A nanobody against a protease inhibitor I42 family protein from Chitinophaga

Target sequence, protease inhibitor I42 family protein: MDTIVKTIKTGSSVPVILPGMGTAGFQWFHSTENGHCIEIKPYDYTQDSIVRDAGTSNDEVFMITGVLPGHARVTFEQRRVWEKDGQIINTQTFDITVTQ
Starting nanobody, numbered sequentially along the chain shown: DVQLVESGGGVVQPGGSLRLSCVASGYTFSNHLMGWYRQAPGKEREKVAHIWVQGYPNYADSAKGRFTISRDESKNTVYLQMNSLRPEDTAAYYCRAINLVERKQYWGQGTLVTVSS

Co-folded model of the target and the binder:
Amino acid sequence: MDTIVKTIKTGSSVPVILPGMGTAGFQWFHSTENGHCIEIKPYDYTQDSIVRDAGTSNDEVFMITGVLPGHARVTFEQRRVWEKDGQIINTQTFDITVTQ
Amino acid sequence: DVQLVESGGGVVQPGGSLRLSCVASGYTFSNHLMGWYRQAPGKEREKVAHIWVQGYPNYADSAKGRFTISRDESKNTVYLQMNSLRPEDTAAYYCRAINLVERKQYWGQGTLVTVSS
Repeated sequence: MDTIVKTIKTGSSVPVILPGMGTAGFQWFHSTENGHCIEIKPYDYTQDSIVRDAGTSNDEVFMITGVLPGHARVTFEQRRVWEKDGQIINTQTFDITVTQ
Repeated sequence: DVQLVESGGGVVQPGGSLRLSCVASGYTFSNHLMGWYRQAPGKEREKVAHIWVQGYPNYADSAKGRFTISRDESKNTVYLQMNSLRPEDTAAYYCRAINLVERKQYWGQGTLVTVSS
């Protein structure tokens, strides 16, 4: 597991692209340390005419937006939707620094 | 102010190999999806391969097992290694960059690949 380090300005965004296994019922879930400085939203690229033909149907895309200066750690974990404490099969961590 | 310049095309025999390069200037790769497309005479442009900003490659069925896309961020360059080339791979090959944040795309001018005996 490698931590990805990103620095973004307040109001700016960075995409997170995670390989999907949606046909097997796996999804990516996220948790955040110090979430006040960032906002994380899923991005539906399938309705984006510029990006639609470039991606795969199984990839999950999130946009992380800087809200306030600070530091946040985001952890994404891939597991089955219907298993509350299901086995995590993949993890990806981001260290985000938000600057003015 | 973004430019993509392809190189590495040429004439090669069936079964041969070529390595295409796409050098980007005027931006960094951090928010971009990069890809290779091709257009054979009389056909529509089609995707060959792409690579996400996190380095996740994806291939068209026609390229799987024969072509490899990779990136070198220090050189602002994306590569397409093409092995086991066939005459049906003959086309103009184009590099494409998509900035997901700005929702903008860029194309190179293309490099010719001819596979013939």

The interfaces discussed here are computer models, and every effect on binding is a prediction scored from those models, not a measurement.

1. Following Gln105Glu, this binder is predicted to bind the target about as tightly as the parent sequence. Position 105 lies in the third CDR loop (CDR3), where the parent's glutamine packs against Ile50, a loop residue of the target. The glutamate packs there too. The two side chains are nearly the same size, so the contact probably survives because it depends more on shape than on charge. The mutation is not carried forward, and the starting nanobody remains the parent.

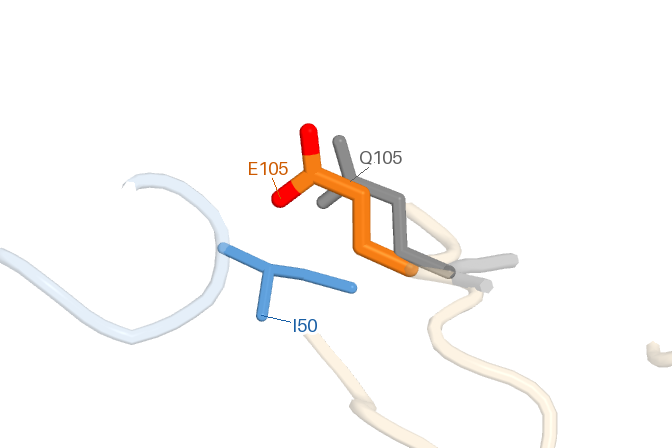
Gln105Glu in close-up, with the old side chain in gray, the new one in orange and the target's Ile50 in blue. Only one of the repeated predictions is pictured each time, with dashes for its possible hydrogen bonds; the discussion ignores those that don't recur across predictions.

2. What happens to predicted binding with His50Tyr is that it stays roughly where it was. Residue 50 is in CDR2, and the parent's histidine makes only slight contact with the target's Ala54, Gly55 and Thr56. The larger tyrosine settles more firmly against Ala54. One better contact with a small alanine is perhaps too little to shift the balance. The parent sequence is unchanged.

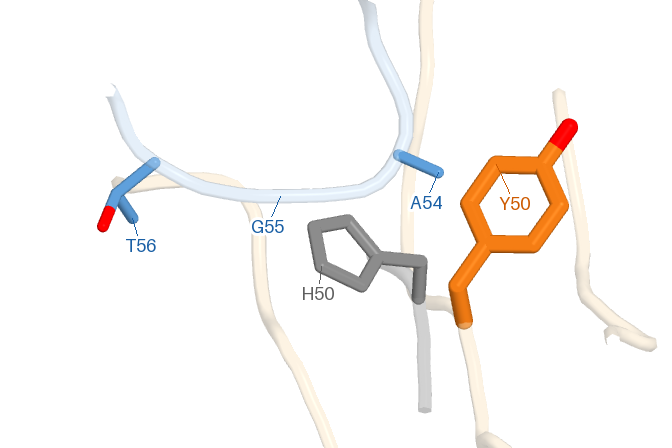
His50Tyr beside the target residues Ala54, Gly55 and Thr56.

3. On the matter of Arg103Leu, binding is predicted to suffer. In the parent, this CDR3 arginine does two jobs: it hydrogen-bonds to the target's Tyr43 and forms a salt bridge with Asp48. The model finds no reliable placement for the leucine. The likely reason is charge, since a leucine side chain can neither pair with an aspartate nor form a hydrogen bond. As a single mutation, this is direct evidence about position 103. The arginine stays in the parent.

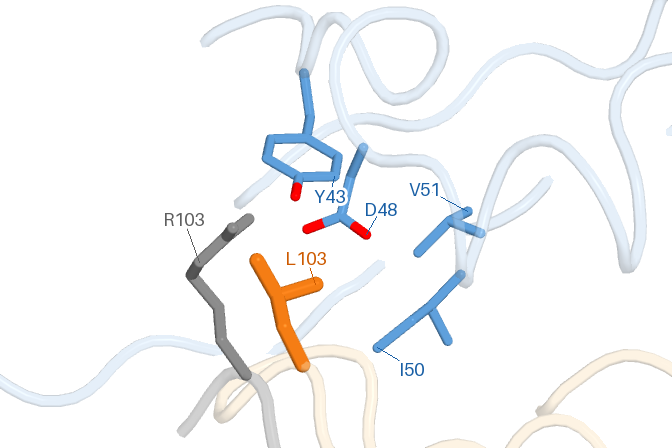
Arg103Leu near the target residues Tyr43, Asp48, Ile50 and Val51.

4. Judged against the parent sequence, the Tyr56Trp/Val101Phe variant's predicted hold on the target is looser. Tyr56, in CDR2, packs on the target's Ile17 and Pro19, while Val101, in CDR3, lightly touches Ser13, Pro15 and Met63. Both replacements are larger aromatic side chains, and neither is placed with confidence. Extra bulk may be hard to fit at one site or both, but the pair cannot say which. Neither mutation is kept.

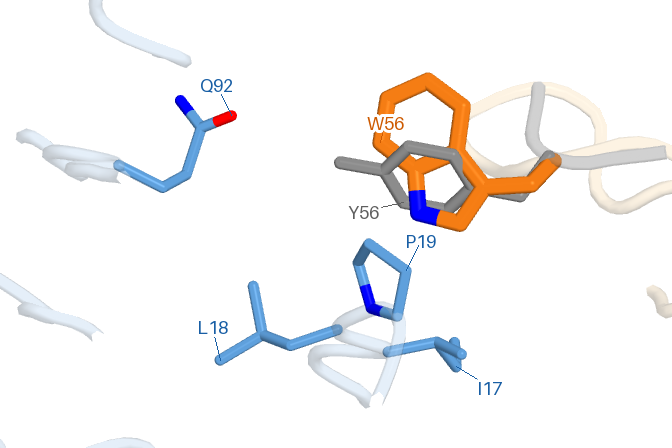
Tyr56Trp, laid onto the earlier design's pose, near the target residues Ile17, Leu18, Pro19 and Gln92.

5. With Leu33Val/Arg96Glu, the binder is predicted to hold the target more firmly. This is a surprise on paper. Arg96, in CDR3, forms a salt bridge with the target's Asp53 and a hydrogen bond to the backbone of Ile50, and the glutamate that replaces it only grazes Ile50. At position 33, in CDR1, valine touches Pro15 and Ala54 lightly, much as leucine touched Ala54. Elsewhere, though, the binder's Lys47 and His50 now pack on Asp53, and Trp52 packs on Val51. These new contacts may repay the lost salt bridge, but they do not fully explain the gain, and the two mutations cannot be credited separately. Both are carried forward into a new parent sequence.

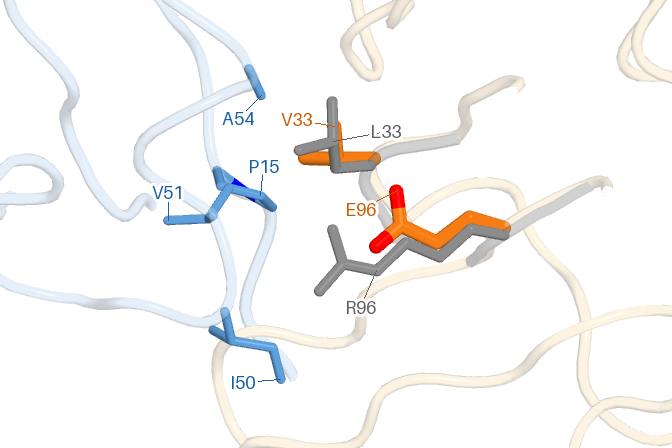
Leu33Val and Arg96Glu, with the old binder laid onto the new pose, near the target residues Pro15, Ile50, Val51 and Ala54.

6. If Lys104Glu is tested, it is expected to come out about level with the parent sequence. Lys104 is a CDR3 residue that makes only marginal contact with the target's Ile50, and the glutamate does no more. Even a full reversal of charge seems to matter little here, presumably because the side chain has no charged partner on the target. The parent keeps its lysine.

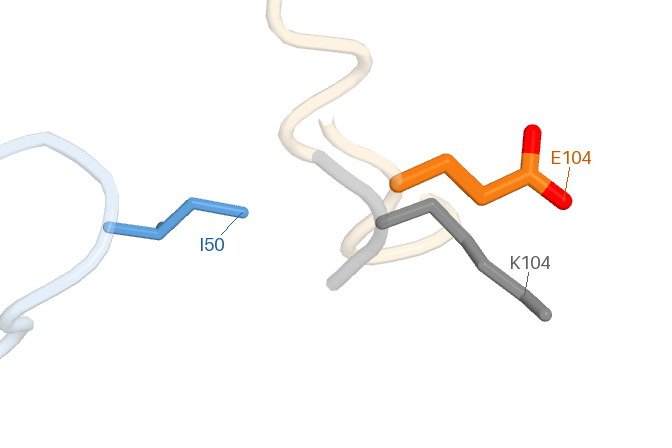
Lys104Glu beside the target's Ile50.

7. Following Ser30Gly, this binder is predicted to bind about as tightly as the parent sequence. Residue 30 is in CDR1, and its contribution is a hydrogen bond from its own backbone to the target's Lys6. Glycine has the same backbone, and the bond is still there. When the backbone does the work, removing a small side chain can cost little. The serine remains in the parent.

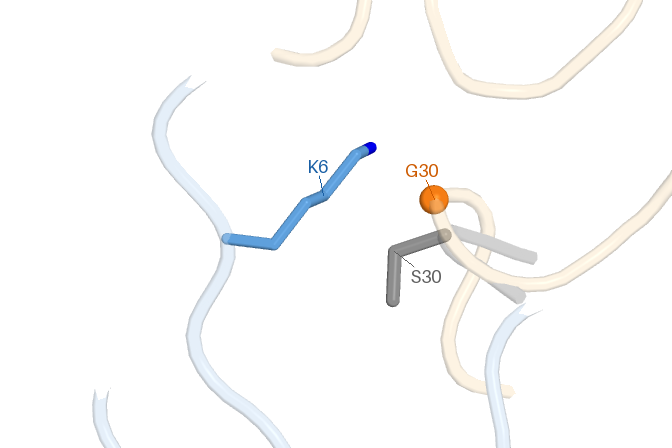
Ser30Gly beside the target's Lys6.

8. What happens to predicted binding with Lys104Arg is that it hardly moves. This mutation keeps the positive charge that the glutamate reversed, yet the contact is the same: a slight touch on the target's Ile50. Taken with the earlier glutamate, this suggests a position where charge has little influence. Lysine stays in the parent sequence.

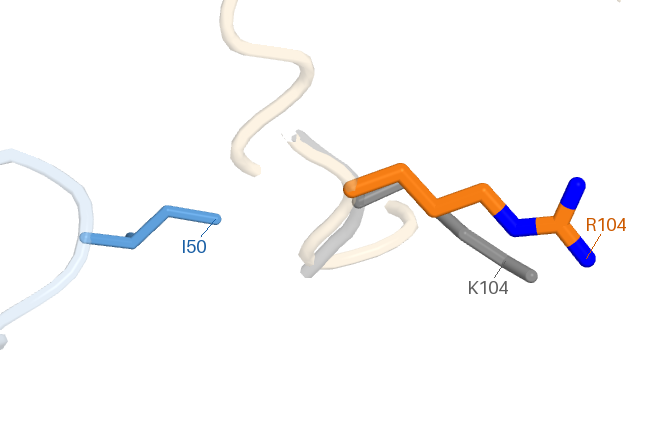
Lys104Arg beside the target's Ile50.

9. On the matter of Asn58Arg/Arg103Ser, binding is predicted to suffer. Asn58, in CDR2, packs on the target's Ala54 and Gly55, while Arg103 holds its salt bridge with Asp48. Neither new side chain finds a dependable position. Serine is short and uncharged, so it cannot replace the salt bridge, which agrees with the earlier loss from leucine at 103. How much the arginine at 58 adds to the damage is unknown. The parent is unchanged.

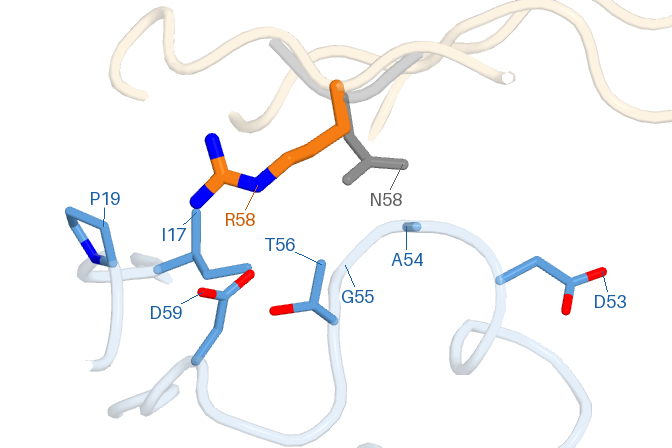
Asn58Arg, laid onto the earlier design's pose, near the target residues Ile17, Pro19, Asp53, Ala54, Gly55, Thr56 and Asp59.

10. Judged against the parent sequence, the Ser30Met/Gln105Met variant's predicted hold on the target is much looser. The parent has the backbone hydrogen bond from Ser30 to the target's Lys6 and the packing of Gln105 on Ile50. Neither methionine is placed reliably. Both positions accepted an earlier mutation, to glycine and to glutamate, so neither rejects all change. Long, nonpolar side chains may suit one or both poorly, but the contacts do not show which. Neither is kept.

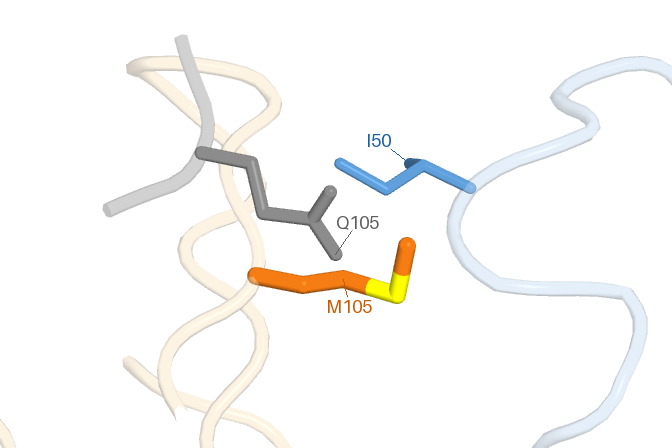
Gln105Met beside the target's Ile50.

11. With Leu100Met, the binder is predicted to hold the target more firmly. Leu100, in CDR3, packs on the target's Pro15 and Val51. Methionine keeps both contacts and adds Tyr43. Its longer, flexible and still nonpolar side chain probably lets it cover more of this surface. Because the mutation stands alone, the gain belongs to it. Met100 joins Val33 and Glu96 in the new parent sequence.

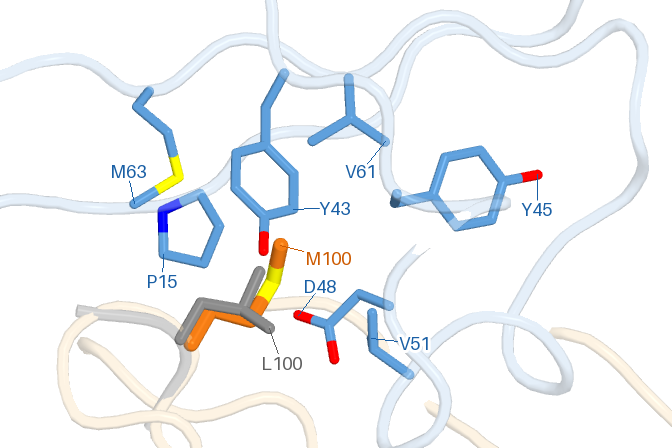
Leu100Met near the target residues Pro15, Tyr43, Tyr45, Asp48, Val51, Val61 and Met63.

12. If Arg103Tyr/Gln105Arg is tested, it is expected to come out behind the parent sequence. Here the new side chains do make contacts. Tyr103 packs on the target's Tyr43 and Asp48, and Arg105 packs on Ile50 and hydrogen-bonds to its backbone. But the salt bridge from Arg103 to Asp48 is gone, and packing by a neutral tyrosine probably does not make up for it. Nearby, Ile98 loses its contact with Ile50, and Trp52 trades Val51 for Val16. The parent keeps Arg103 and Gln105.

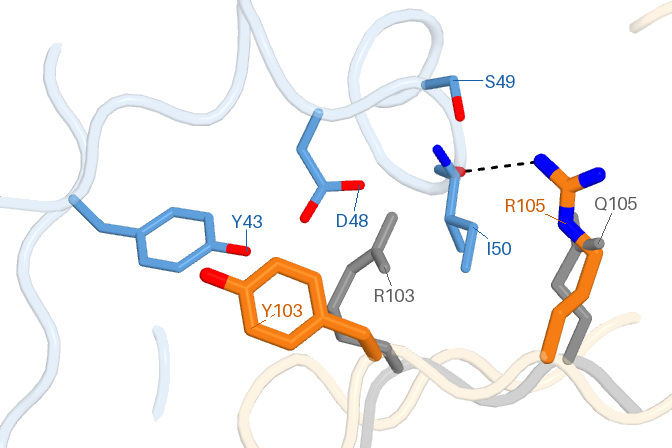
Arg103Tyr and Gln105Arg near the target residues Tyr43, Asp48, Ser49 and Ile50.

13. Following Asn31Arg/Lys104Thr, this binder is predicted to bind the target far less tightly. Asn31, in CDR1, lightly touches the target's Ile8, Ser13, Val14 and Pro15. The arginine keeps no stable contact, and the whole binder takes up a different pose, in which Thr104 packs on the target's His30. Position 104 tolerated two earlier mutations, so suspicion falls on Asn31Arg, perhaps because a large charged group sits badly beside mostly nonpolar neighbors. Threonine was never tried alone, however, so this remains a suspicion. Neither mutation is kept.

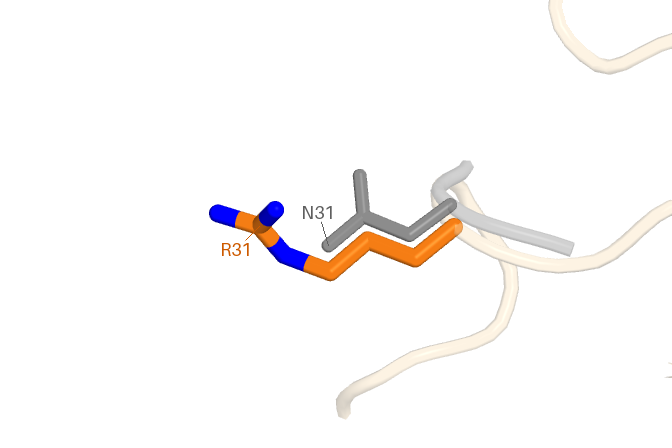
Asn31Arg, with the old binder laid onto the new pose and no target residue close enough to be drawn.

14. What happens to predicted binding with Tyr56Phe/Asn58Lys is that it drops sharply. The parent's Tyr56 packs on the target's Ile17 and Pro19, and Asn58 on Ala54 and Gly55. The model places neither replacement confidently. Phenylalanine differs from tyrosine only by a missing hydroxyl, yet the parent's contacts show no hydrogen bond from that group, so they do not explain the size of the loss. Lysine brings length and charge to position 58, and the blame cannot be divided. The parent stands.

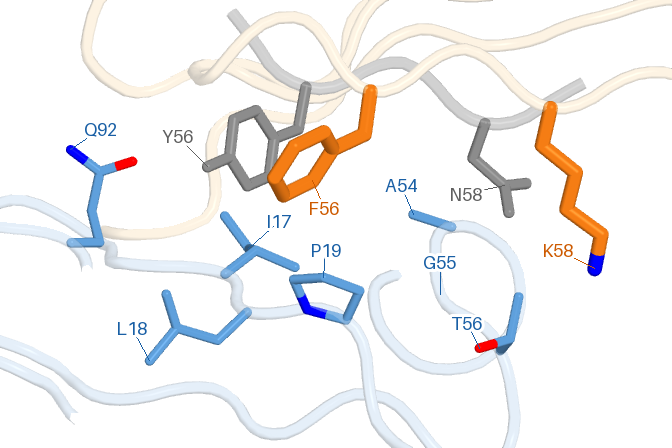
Tyr56Phe and Asn58Lys near the target residues Ile17, Leu18, Pro19, Ala54, Gly55, Thr56 and Gln92.

15. On the matter of His50Leu/Gln54Leu, binding is predicted to improve. Both residues are in CDR2. Leu50 packs on the target's Asp53 and Ala54, just as the histidine did. Gln54 packs on Ile4, Val16 and Phe94 and hydrogen-bonds to the backbone of Ile17. Leu54 gives up that bond and packs on Ile4, Lys6, Val14 and Phe94, a largely nonpolar patch that plausibly suits a nonpolar side chain. The binder's His32 also gains a hydrogen bond to the backbone of Ser13 and packing on Pro15, and Tyr37 gains a hydrogen bond to Asp53. In exchange, Trp52 leaves Val51 and Val53 loses its backbone hydrogen bond to Lys6. The credit belongs to the pair, and both leucines enter the new parent sequence.

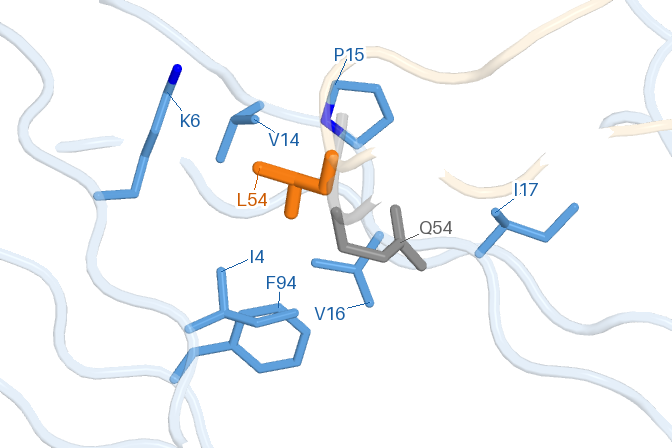
Gln54Leu near the target residues Ile4, Lys6, Val14, Pro15, Val16, Ile17 and Phe94.

16. Judged against the parent sequence, the Tyr56Pro/Arg103Val variant's predicted hold on the target is far looser. Pro56 still packs on the target's Ile17 and Pro19, so the contacts at that position do not reveal a fault. Val103 packs on Asp48 and Ile50, but it is uncharged and cannot keep Arg103's salt bridge with Asp48, and the hydrogen bond to Tyr43 goes as well. His32 and Tyr37 also lose the contacts they had just gained. New contacts from Val53 and Leu54 to Val14, Pro15 and Val16 do not compensate. Neither mutation is kept.

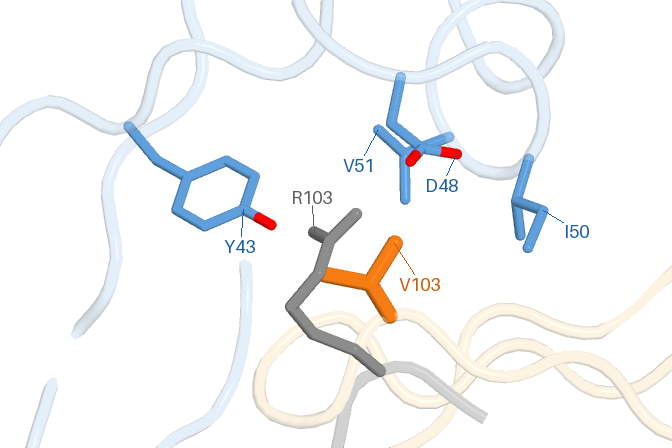
Arg103Val near the target residues Tyr43, Asp48, Ile50 and Val51.

The best candidate overall is therefore the one carrying Leu33Val, Arg96Glu, Leu100Met, His50Leu and Gln54Leu. It is predicted to bind far better than the starting nanobody, though its modelled interface earns only moderate confidence.

Best nanobody: DVQLVESGGGVVQPGGSLRLSCVASGYTFSNHVMGWYRQAPGKEREKVALIWVLGYPNYADSAKGRFTISRDESKNTVYLQMNSLRPEDTAAYYCEAINMVERKQYWGQGTLVTVSS

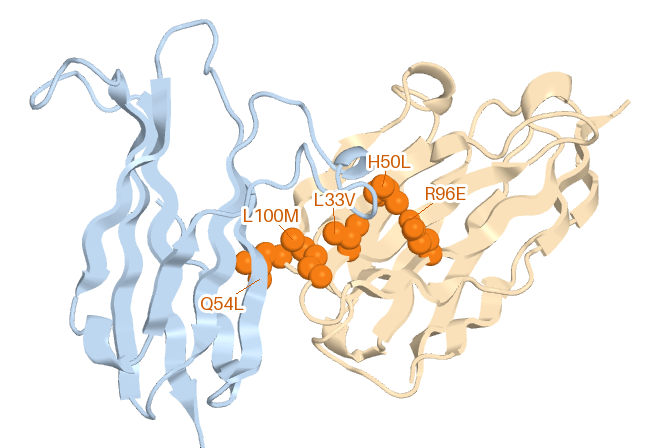
The whole final complex, with the target in pale blue, the binder in pale orange and the side chains that differ from the start as orange spheres.

What does this target want from a binder? The predictions favor, first, an arginine at 103, facing Asp48 and Tyr43. Leucine alone weakens predicted binding there, and serine, tyrosine and valine all appear in weaker pairs. Second, they favor nonpolar side chains over the target's nonpolar strands and loops: methionine at 100, supported on its own, and leucine at 54, supported only together with leucine at 50. Third, they favor keeping Tyr56 against Ile17 and Pro19. Tryptophan, phenylalanine and proline all come with losses, though always alongside a second mutation. Asn58 is also best left alone, since arginine and lysine both appear in losing pairs.

Valine at 33 and glutamate at 96 are favored as a pair, which warns against assuming that every salt bridge is worth keeping. Trp52 and Ile98 make nonpolar contacts in the final model but were never varied, so their importance is untested. Positions 30, 104 and 105 accept some mutations at little predicted cost, which makes them poor places to look for large gains. What to avoid, above all, is losing the charge at 103. More tentatively, avoid arginine at 31 and methionine at 30 and 105.